# A nanobody against an enterococcal LexA-type DNA-binding domain

The surface covered by this nanobody is mostly helical and draws on both ends of the target chain. The target is a LexA repressor DNA-binding domain-containing protein from Enterococcus, possibly just one domain of it. All structures and changes in binding described here are predictions, not measurements.

Target sequence: MKTANRILLCIFNYRQEHDYSPAVREICGIVGLSSSSTVHKYMNRLREQKLINYVDGKSRTTTITAKGHKLVHELLNQHKKLSL

Starting nanobody: QVQLQESGGGLVQAGGSLRLSCAASGRDFDLLSMGWFRQAPGKEREFVAAIGAFSGSTKYVDSVKGRFTISRDNSKNTVYLEMNSLKPEDTAVYYCGAILLTRRTVTSVSGVDYWGQGTQVTVSS

Numbering is sequential along each chain and follows no antibody scheme. Every substitution is in the binder, and each variant is built on and compared with the running best, initially the starting design.

## 1. p.Leu101Tyr and p.Arg103Phe

Aromatic rings replace Leu101 and Arg103 in CDR3. The starting design cannot be placed reliably on the target, so neither has known contacts. The variant ranks worse and is dropped. Its placement is also uncertain, leaving no structural explanation.

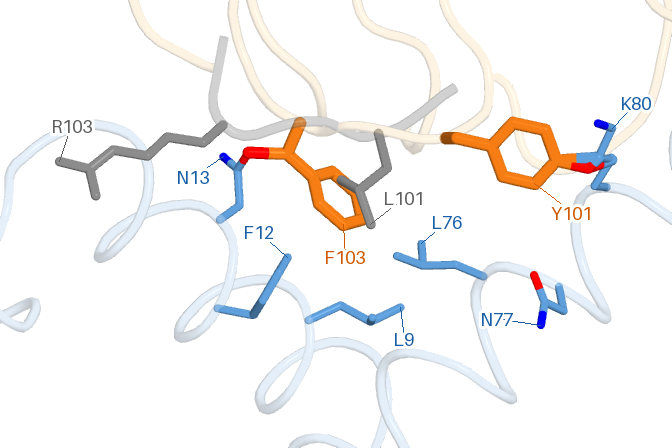
p.Leu101Tyr and p.Arg103Phe near target Phe12, Asn13 and Leu76, with the old binder laid onto the new pose, old side chains gray, new ones orange and target residues blue. Only one of the repeated predictions is pictured each time, with dashes for its possible hydrogen bonds; only those that persist from model to model count as bonds in the text.

## 2. p.Thr102Tyr

Thr102 in CDR3, with no established partner, becomes a much larger tyrosine. The ranking is essentially unchanged, and the starting design stays. The binding mode remains unresolved.

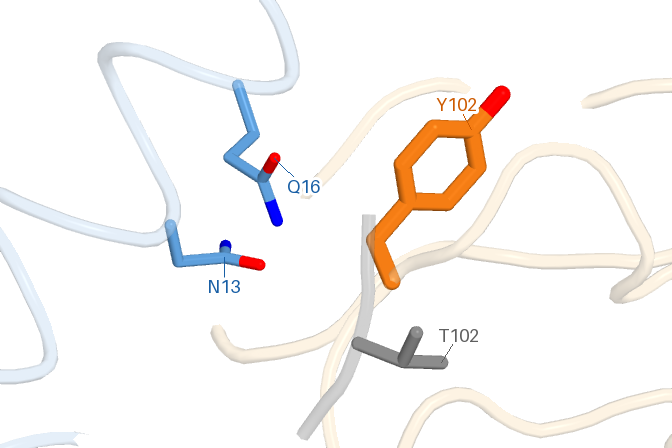
p.Thr102Tyr with target Asn13 and Gln16.

## 3. p.Gly56Ile and p.Ser57Asp

In CDR2, Gly56 gains a branched side chain and Ser57 a negative charge; neither has assignable contacts. The pair is expected to hurt and is not kept. Losing glycine's flexibility or adding charge could be responsible, but no dependable pose emerges to tell.

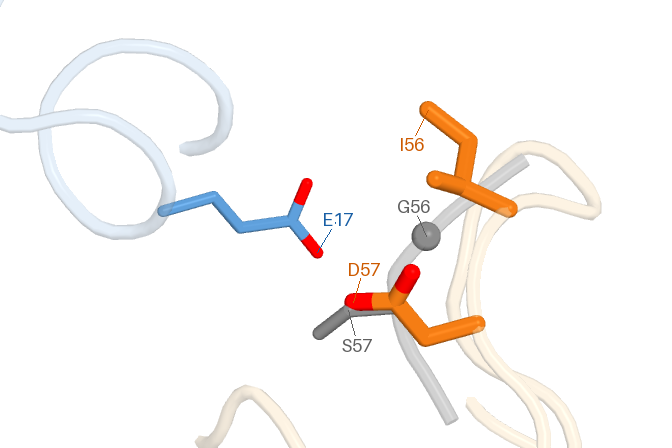
p.Gly56Ile and p.Ser57Asp with target Glu17.

## 4. p.Thr102Val

Valine keeps the shape of Thr102, whose partners are still unknown, but removes its hydroxyl. The variant ranks about level with the starting design, which is retained. It too lacks a trustworthy pose.

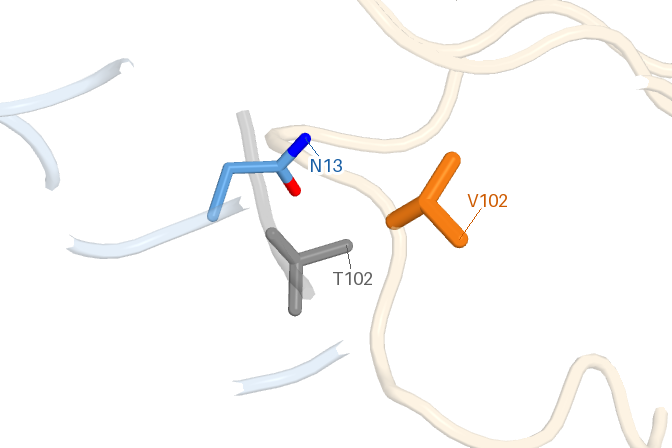
p.Thr102Val near target Asn13, with the old binder laid onto the new pose.

## 5. p.Leu32Tyr and p.Leu101Met

Two leucines without defined contacts change, to tyrosine in CDR1 and methionine in CDR3. This variant outperforms the start in silico and becomes the running best.

A credible pose now appears. Tyr32 lies against target His79 and hydrogen-bonds to it and to Ser83, while Met101 rests on target Phe12, Asn13 and Leu76. A polar ring and a flexible nonpolar chain plausibly suit these patches, though their contributions cannot be separated.

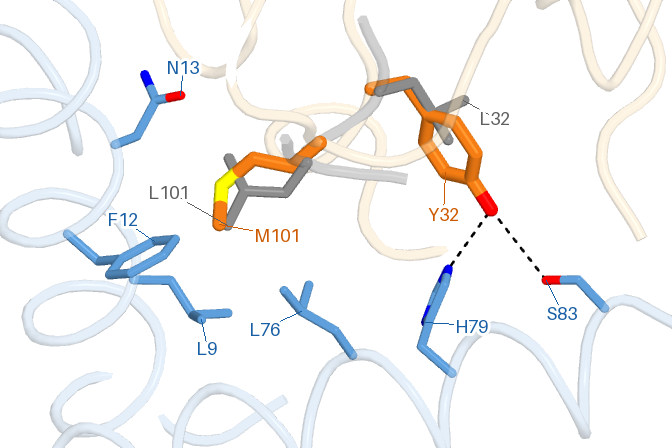
p.Leu32Tyr and p.Leu101Met with target Phe12, Asn13, Leu76, His79 and Ser83.

## 6. p.Phe54Met and p.Ser55Val

In CDR2, Phe54 covers target Leu9, Cys10, Asn13 and Ile30, while Ser55 only grazes Ile30. With methionine and valine in their places, the design is expected to be a much stronger binder, and both are carried forward.

Met54 keeps the nonpolar contacts, Val55 meets target Asn13 and Tyr14, and both backbones hydrogen-bond to Asn13. CDR3 gains backbone hydrogen bonds from residues 101 and 102 to target Gln16, which Arg104 also contacts. Binder Asp28 loses its salt bridge to target Arg6, and binder Leu31 leaves Met1 and Leu9. The pair seems to reseat the nanobody, favoring backbone bonding along the helix.

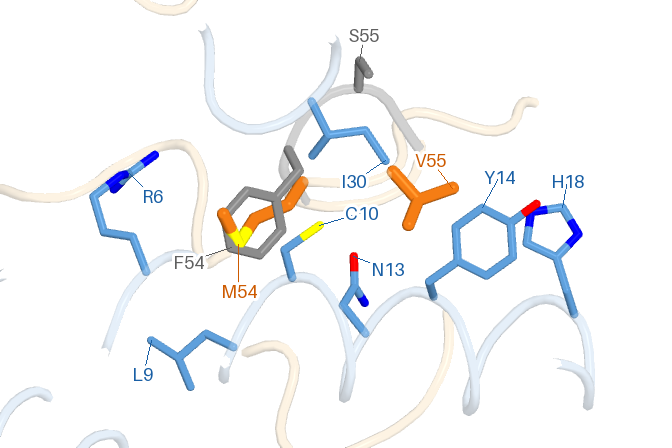
p.Phe54Met and p.Ser55Val with target Leu9, Cys10, Asn13, Tyr14 and Ile30.

## 7. p.Met54Val

Valine shortens Met54, which spans target Leu9, Cys10 and Ile30 and bonds through its backbone to Asn13. The result ranks far worse, so methionine stays. The pose is no longer reliable. Methionine and phenylalanine both reach this nonpolar patch, and valine is probably too short.

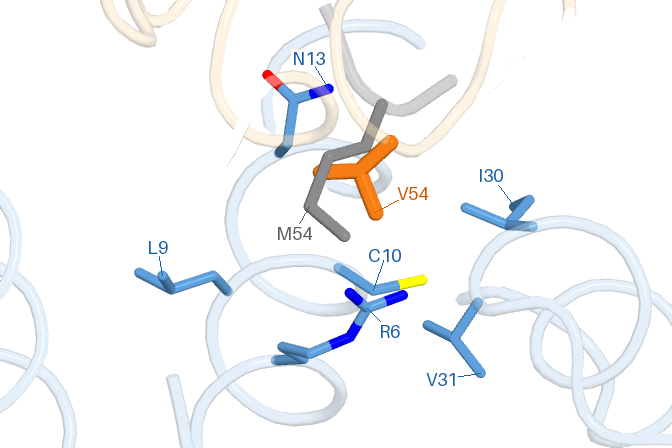
p.Met54Val with target Leu9, Cys10, Asn13 and Ile30.

## 8. p.Asp28Gln and p.Tyr32Leu

Both positions are in CDR1. Asp28 touches and hydrogen-bonds to target His79, and Tyr32 now only brushes His79 and Ser83. The variant underperforms in silico and is set aside.

Gln28 keeps contact with His79 without the hydrogen bond, and Leu32 scarcely reaches it. Binder Met101 gains target Leu9, but a looser hold on the histidine may outweigh that.

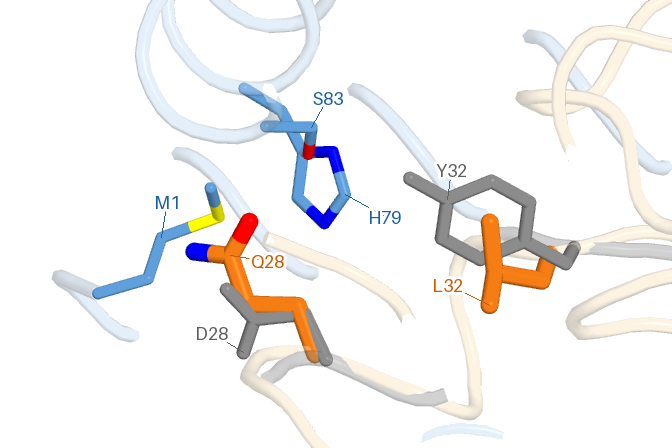
p.Asp28Gln and p.Tyr32Leu with target His79 and Ser83.

## 9. p.Arg27Leu and p.Leu31Lys

In CDR1, Arg27 skims target His79 and Leu31 sits against it. Changing them to leucine and lysine is expected to hurt badly, and neither is kept.

Leu27 remains marginal, while Lys31 shifts to target Leu76. Binder Leu100 loses Leu76, Arg104 loses target Gln16, and Thr105 loses its backbone bond to target Glu17, despite new contacts from CDR2 and Met101. A charge beside a nonpolar patch may be unsettling CDR3, although the lysine is not tested alone.

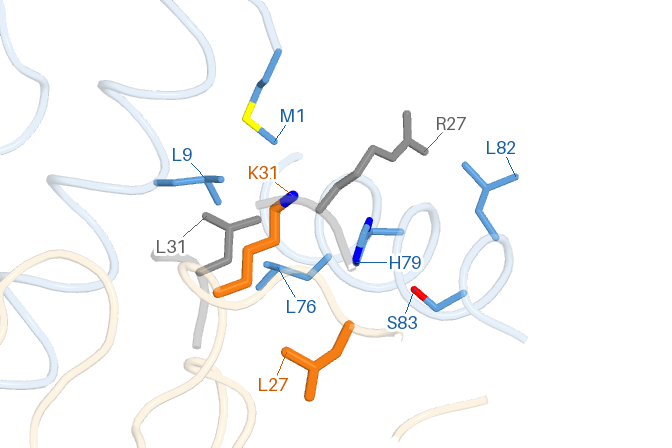
p.Arg27Leu and p.Leu31Lys with target Leu76 and His79.

## 10. p.Ser57Val

Ser57 in CDR2, in only faint contact with target Glu17, becomes valine. The substitution is expected to help and joins the running best.

Val57 settles against Glu17, and binder Met101 picks up target Leu9. Valine probably covers the glutamate's methylene groups, a reminder that charged residues offer nonpolar surface too.

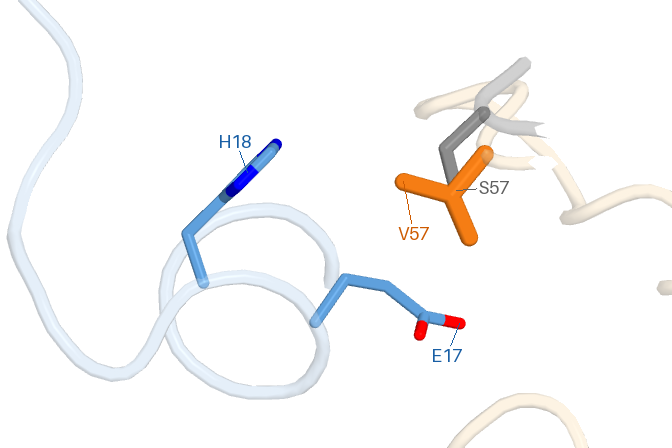
p.Ser57Val with target Glu17 and His18.

## 11. p.Ser33Ile and p.Thr102Tyr

Ser33 in CDR1 has no lasting target contact, whereas Thr102 touches target Leu76 and bonds through its backbone to Gln16. Enlarging both gives a variant that ranks far worse and is discarded.

Ile33 still finds no partner. Tyr102 keeps Leu76 and hydrogen-bonds to target His73, and binder Tyr32 and Tyr114 bond to target Ser83. However, the backbone bonds from residues 101 and 102 to Gln16 disappear, suggesting that the new contacts come at the cost of CDR3's seating.

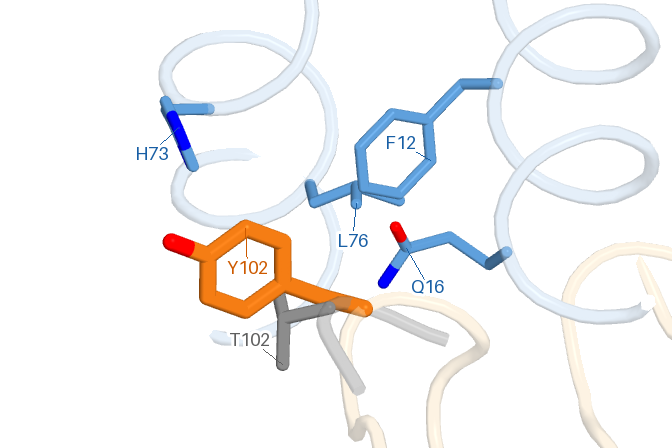
p.Thr102Tyr with target Gln16, His73 and Leu76.

## 12. p.Val55Leu

Leucine lengthens Val55, which contacts target Asn13, Tyr14 and Glu17 and has a backbone bond to Asn13. A weaker binder is expected, so valine remains.

Leu55 retains all of this and adds target Ile30, but binder Val57 loses Glu17. The extra bulk may nudge its neighbor off the helix.

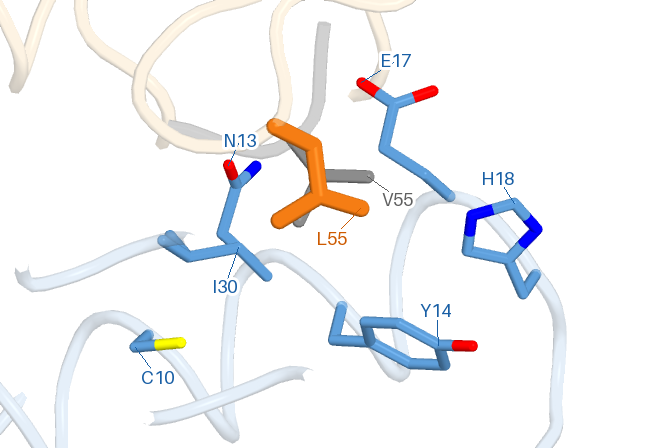
p.Val55Leu with target Asn13, Tyr14, Glu17 and Ile30.

## 13. p.Thr102Tyr and p.Tyr114Ile

Tyrosine again replaces Thr102, the partner of target Gln16 and Leu76, while isoleucine replaces CDR3's Tyr114, which makes no persistent contact. The pair underperforms in silico and is not adopted.

Ile114 stays off the target. Tyr102 keeps both partners, reaches target His73 and hydrogen-bonds to Asn77. Yet binder Met101 loses Leu9 and its bond to Gln16, and Arg104 loses Gln16 too. The ring may disturb the seated loop, though neither this variant nor variant 11 isolates it.

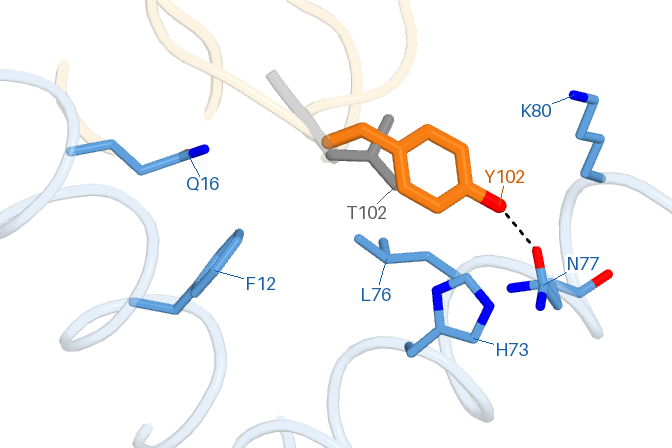
p.Thr102Tyr with target Gln16, His73, Leu76 and Asn77.

## 14. p.Tyr32Arg and p.Val55Pro

Arginine replaces Tyr32, which leans on target His79, and proline replaces Val55, which contacts target Asn13, Tyr14 and Glu17. The variant is expected to be a far weaker binder and is dropped.

No reliable pose survives. Proline restricts the backbone and lacks an amide hydrogen, which could break the bond to Asn13, while arginine removes the ring beside His79. Either might suffice.

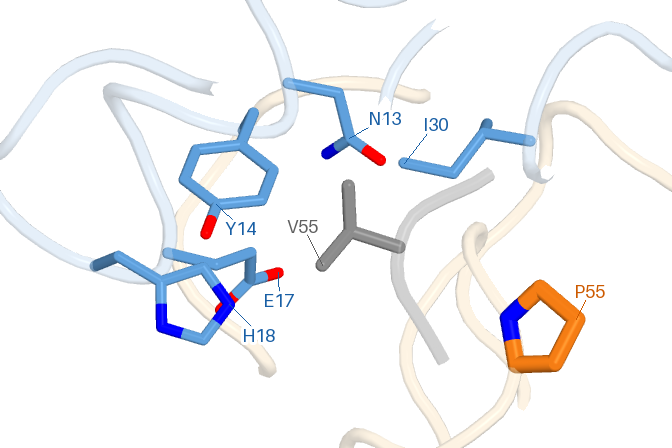
p.Val55Pro near target Asn13, Tyr14 and Glu17, with the variant laid onto the earlier design's pose.

## 15. p.Tyr32Ala

Alanine strips Tyr32 of the ring that rests on target His79. The variant ranks far worse, and tyrosine is kept.

Ala32 makes no sustained contact, and binder Leu100 loses target Leu76. The ring probably both covers the histidine and supports CDR3, consistent with the declines in variants carrying leucine or arginine here.

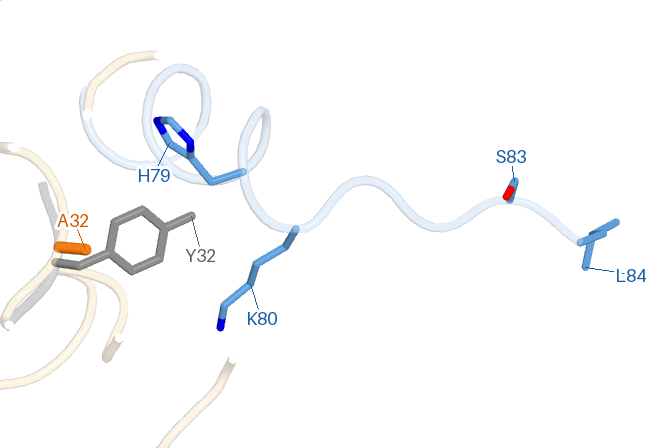
p.Tyr32Ala with target His79, Lys80 and Ser83.

## 16. p.Met54Phe and p.Met101Ser

Met54, on target Leu9, Cys10 and Ile30, reverts to phenylalanine. Met101, on target Leu9, Asn13 and Leu76 with a backbone bond to Gln16, becomes serine. Together they are expected to hurt greatly, so both methionines stay.

Phe54 covers the same patch but lacks the backbone bond to Asn13, and Ser101 loses steady contact. Binder Thr102 switches its bond from Gln16 to Asn13, while binder Leu31 and Leu100 gain target Met1 and His79, respectively. Lost nonpolar coverage and shifted backbone bonding could both contribute.

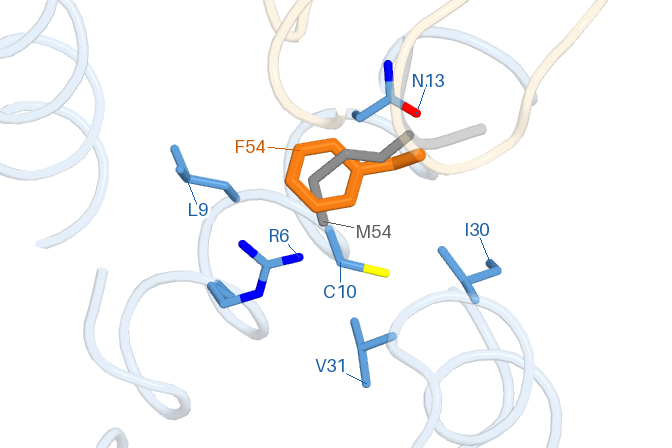
p.Met54Phe with target Leu9, Cys10, Asn13 and Ile30.

## 17. p.Gly26Asn and p.Arg103Ser

Gly26 in CDR1 has no regular partner, and Arg103 in CDR3 lightly touches target Gln16. With asparagine and serine in their places, the design ranks worse, and the running best stands.

Asn26 remains unengaged. Ser103 forms a backbone bond to Gln16 and binder Met101 gains target Phe12, but Thr102 and Arg104 lose Gln16, and Thr105 loses its backbone bond to target Glu17. CDR3 appears to rearrange unfavorably, though either substitution could be the cause.

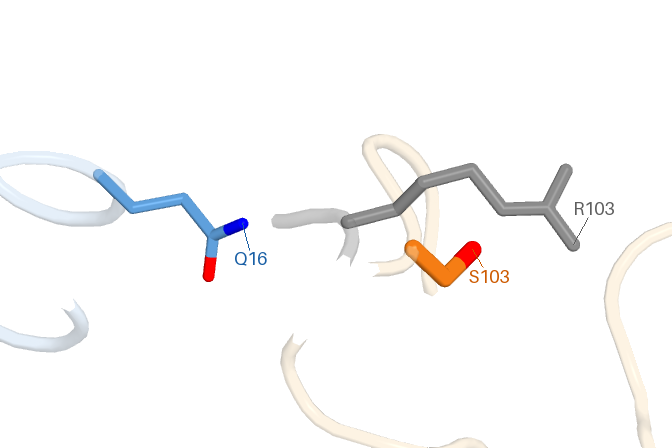
p.Arg103Ser with target Gln16.

## What the target favors

The best design is variant 10, carrying p.Leu32Tyr, p.Phe54Met, p.Ser55Val, p.Ser57Val and p.Leu101Met. It ranks far better than the start, and its interface is predicted with confidence.

Final sequence: QVQLQESGGGLVQAGGSLRLSCAASGRDFDLYSMGWFRQAPGKEREFVAAIGAMVGVTKYVDSVKGRFTISRDNSKNTVYLEMNSLKPEDTAVYYCGAILMTRRTVTSVSGVDYWGQGTQVTVSS

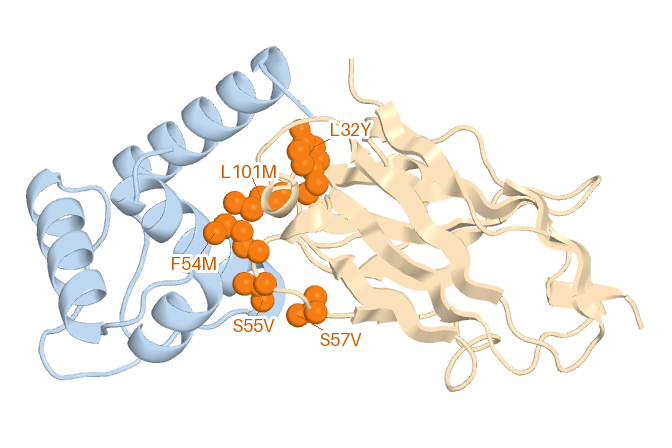
The final complex, with the target pale blue, the binder pale orange and side chains that differ from the start as orange spheres.

The predictions favor a long, flexible nonpolar side chain at binder position 54, over target Leu9, Cys10 and Ile30, and compact valines at 55 and 57, along target Asn13, Tyr14 and Glu17. They favor an aromatic ring at 32 against target His79, accompanied by binder Asp28 and Leu31. Single substitutions support the choices at 32, 54, 55 and 57. Met101, bridging target Leu9 and Leu76, is supported only by paired changes.

Backbone hydrogen bonds run from CDR2 to target Asn13 and from CDR3 to target Gln16 and Glu17. Binder Leu100 covers target Leu76 and Lys80, and binder Asp30 forms a salt bridge with target Arg6, although neither position is varied.

The predictions disfavor alanine at 32, valine at 54 and leucine at 55. With less certainty, they argue against lysine at 31, proline at 55, serine at 101 and tyrosine at 102 once CDR3 is seated. Above all, they favor preserving the existing backbone bonds and packing over adding contacts that displace them.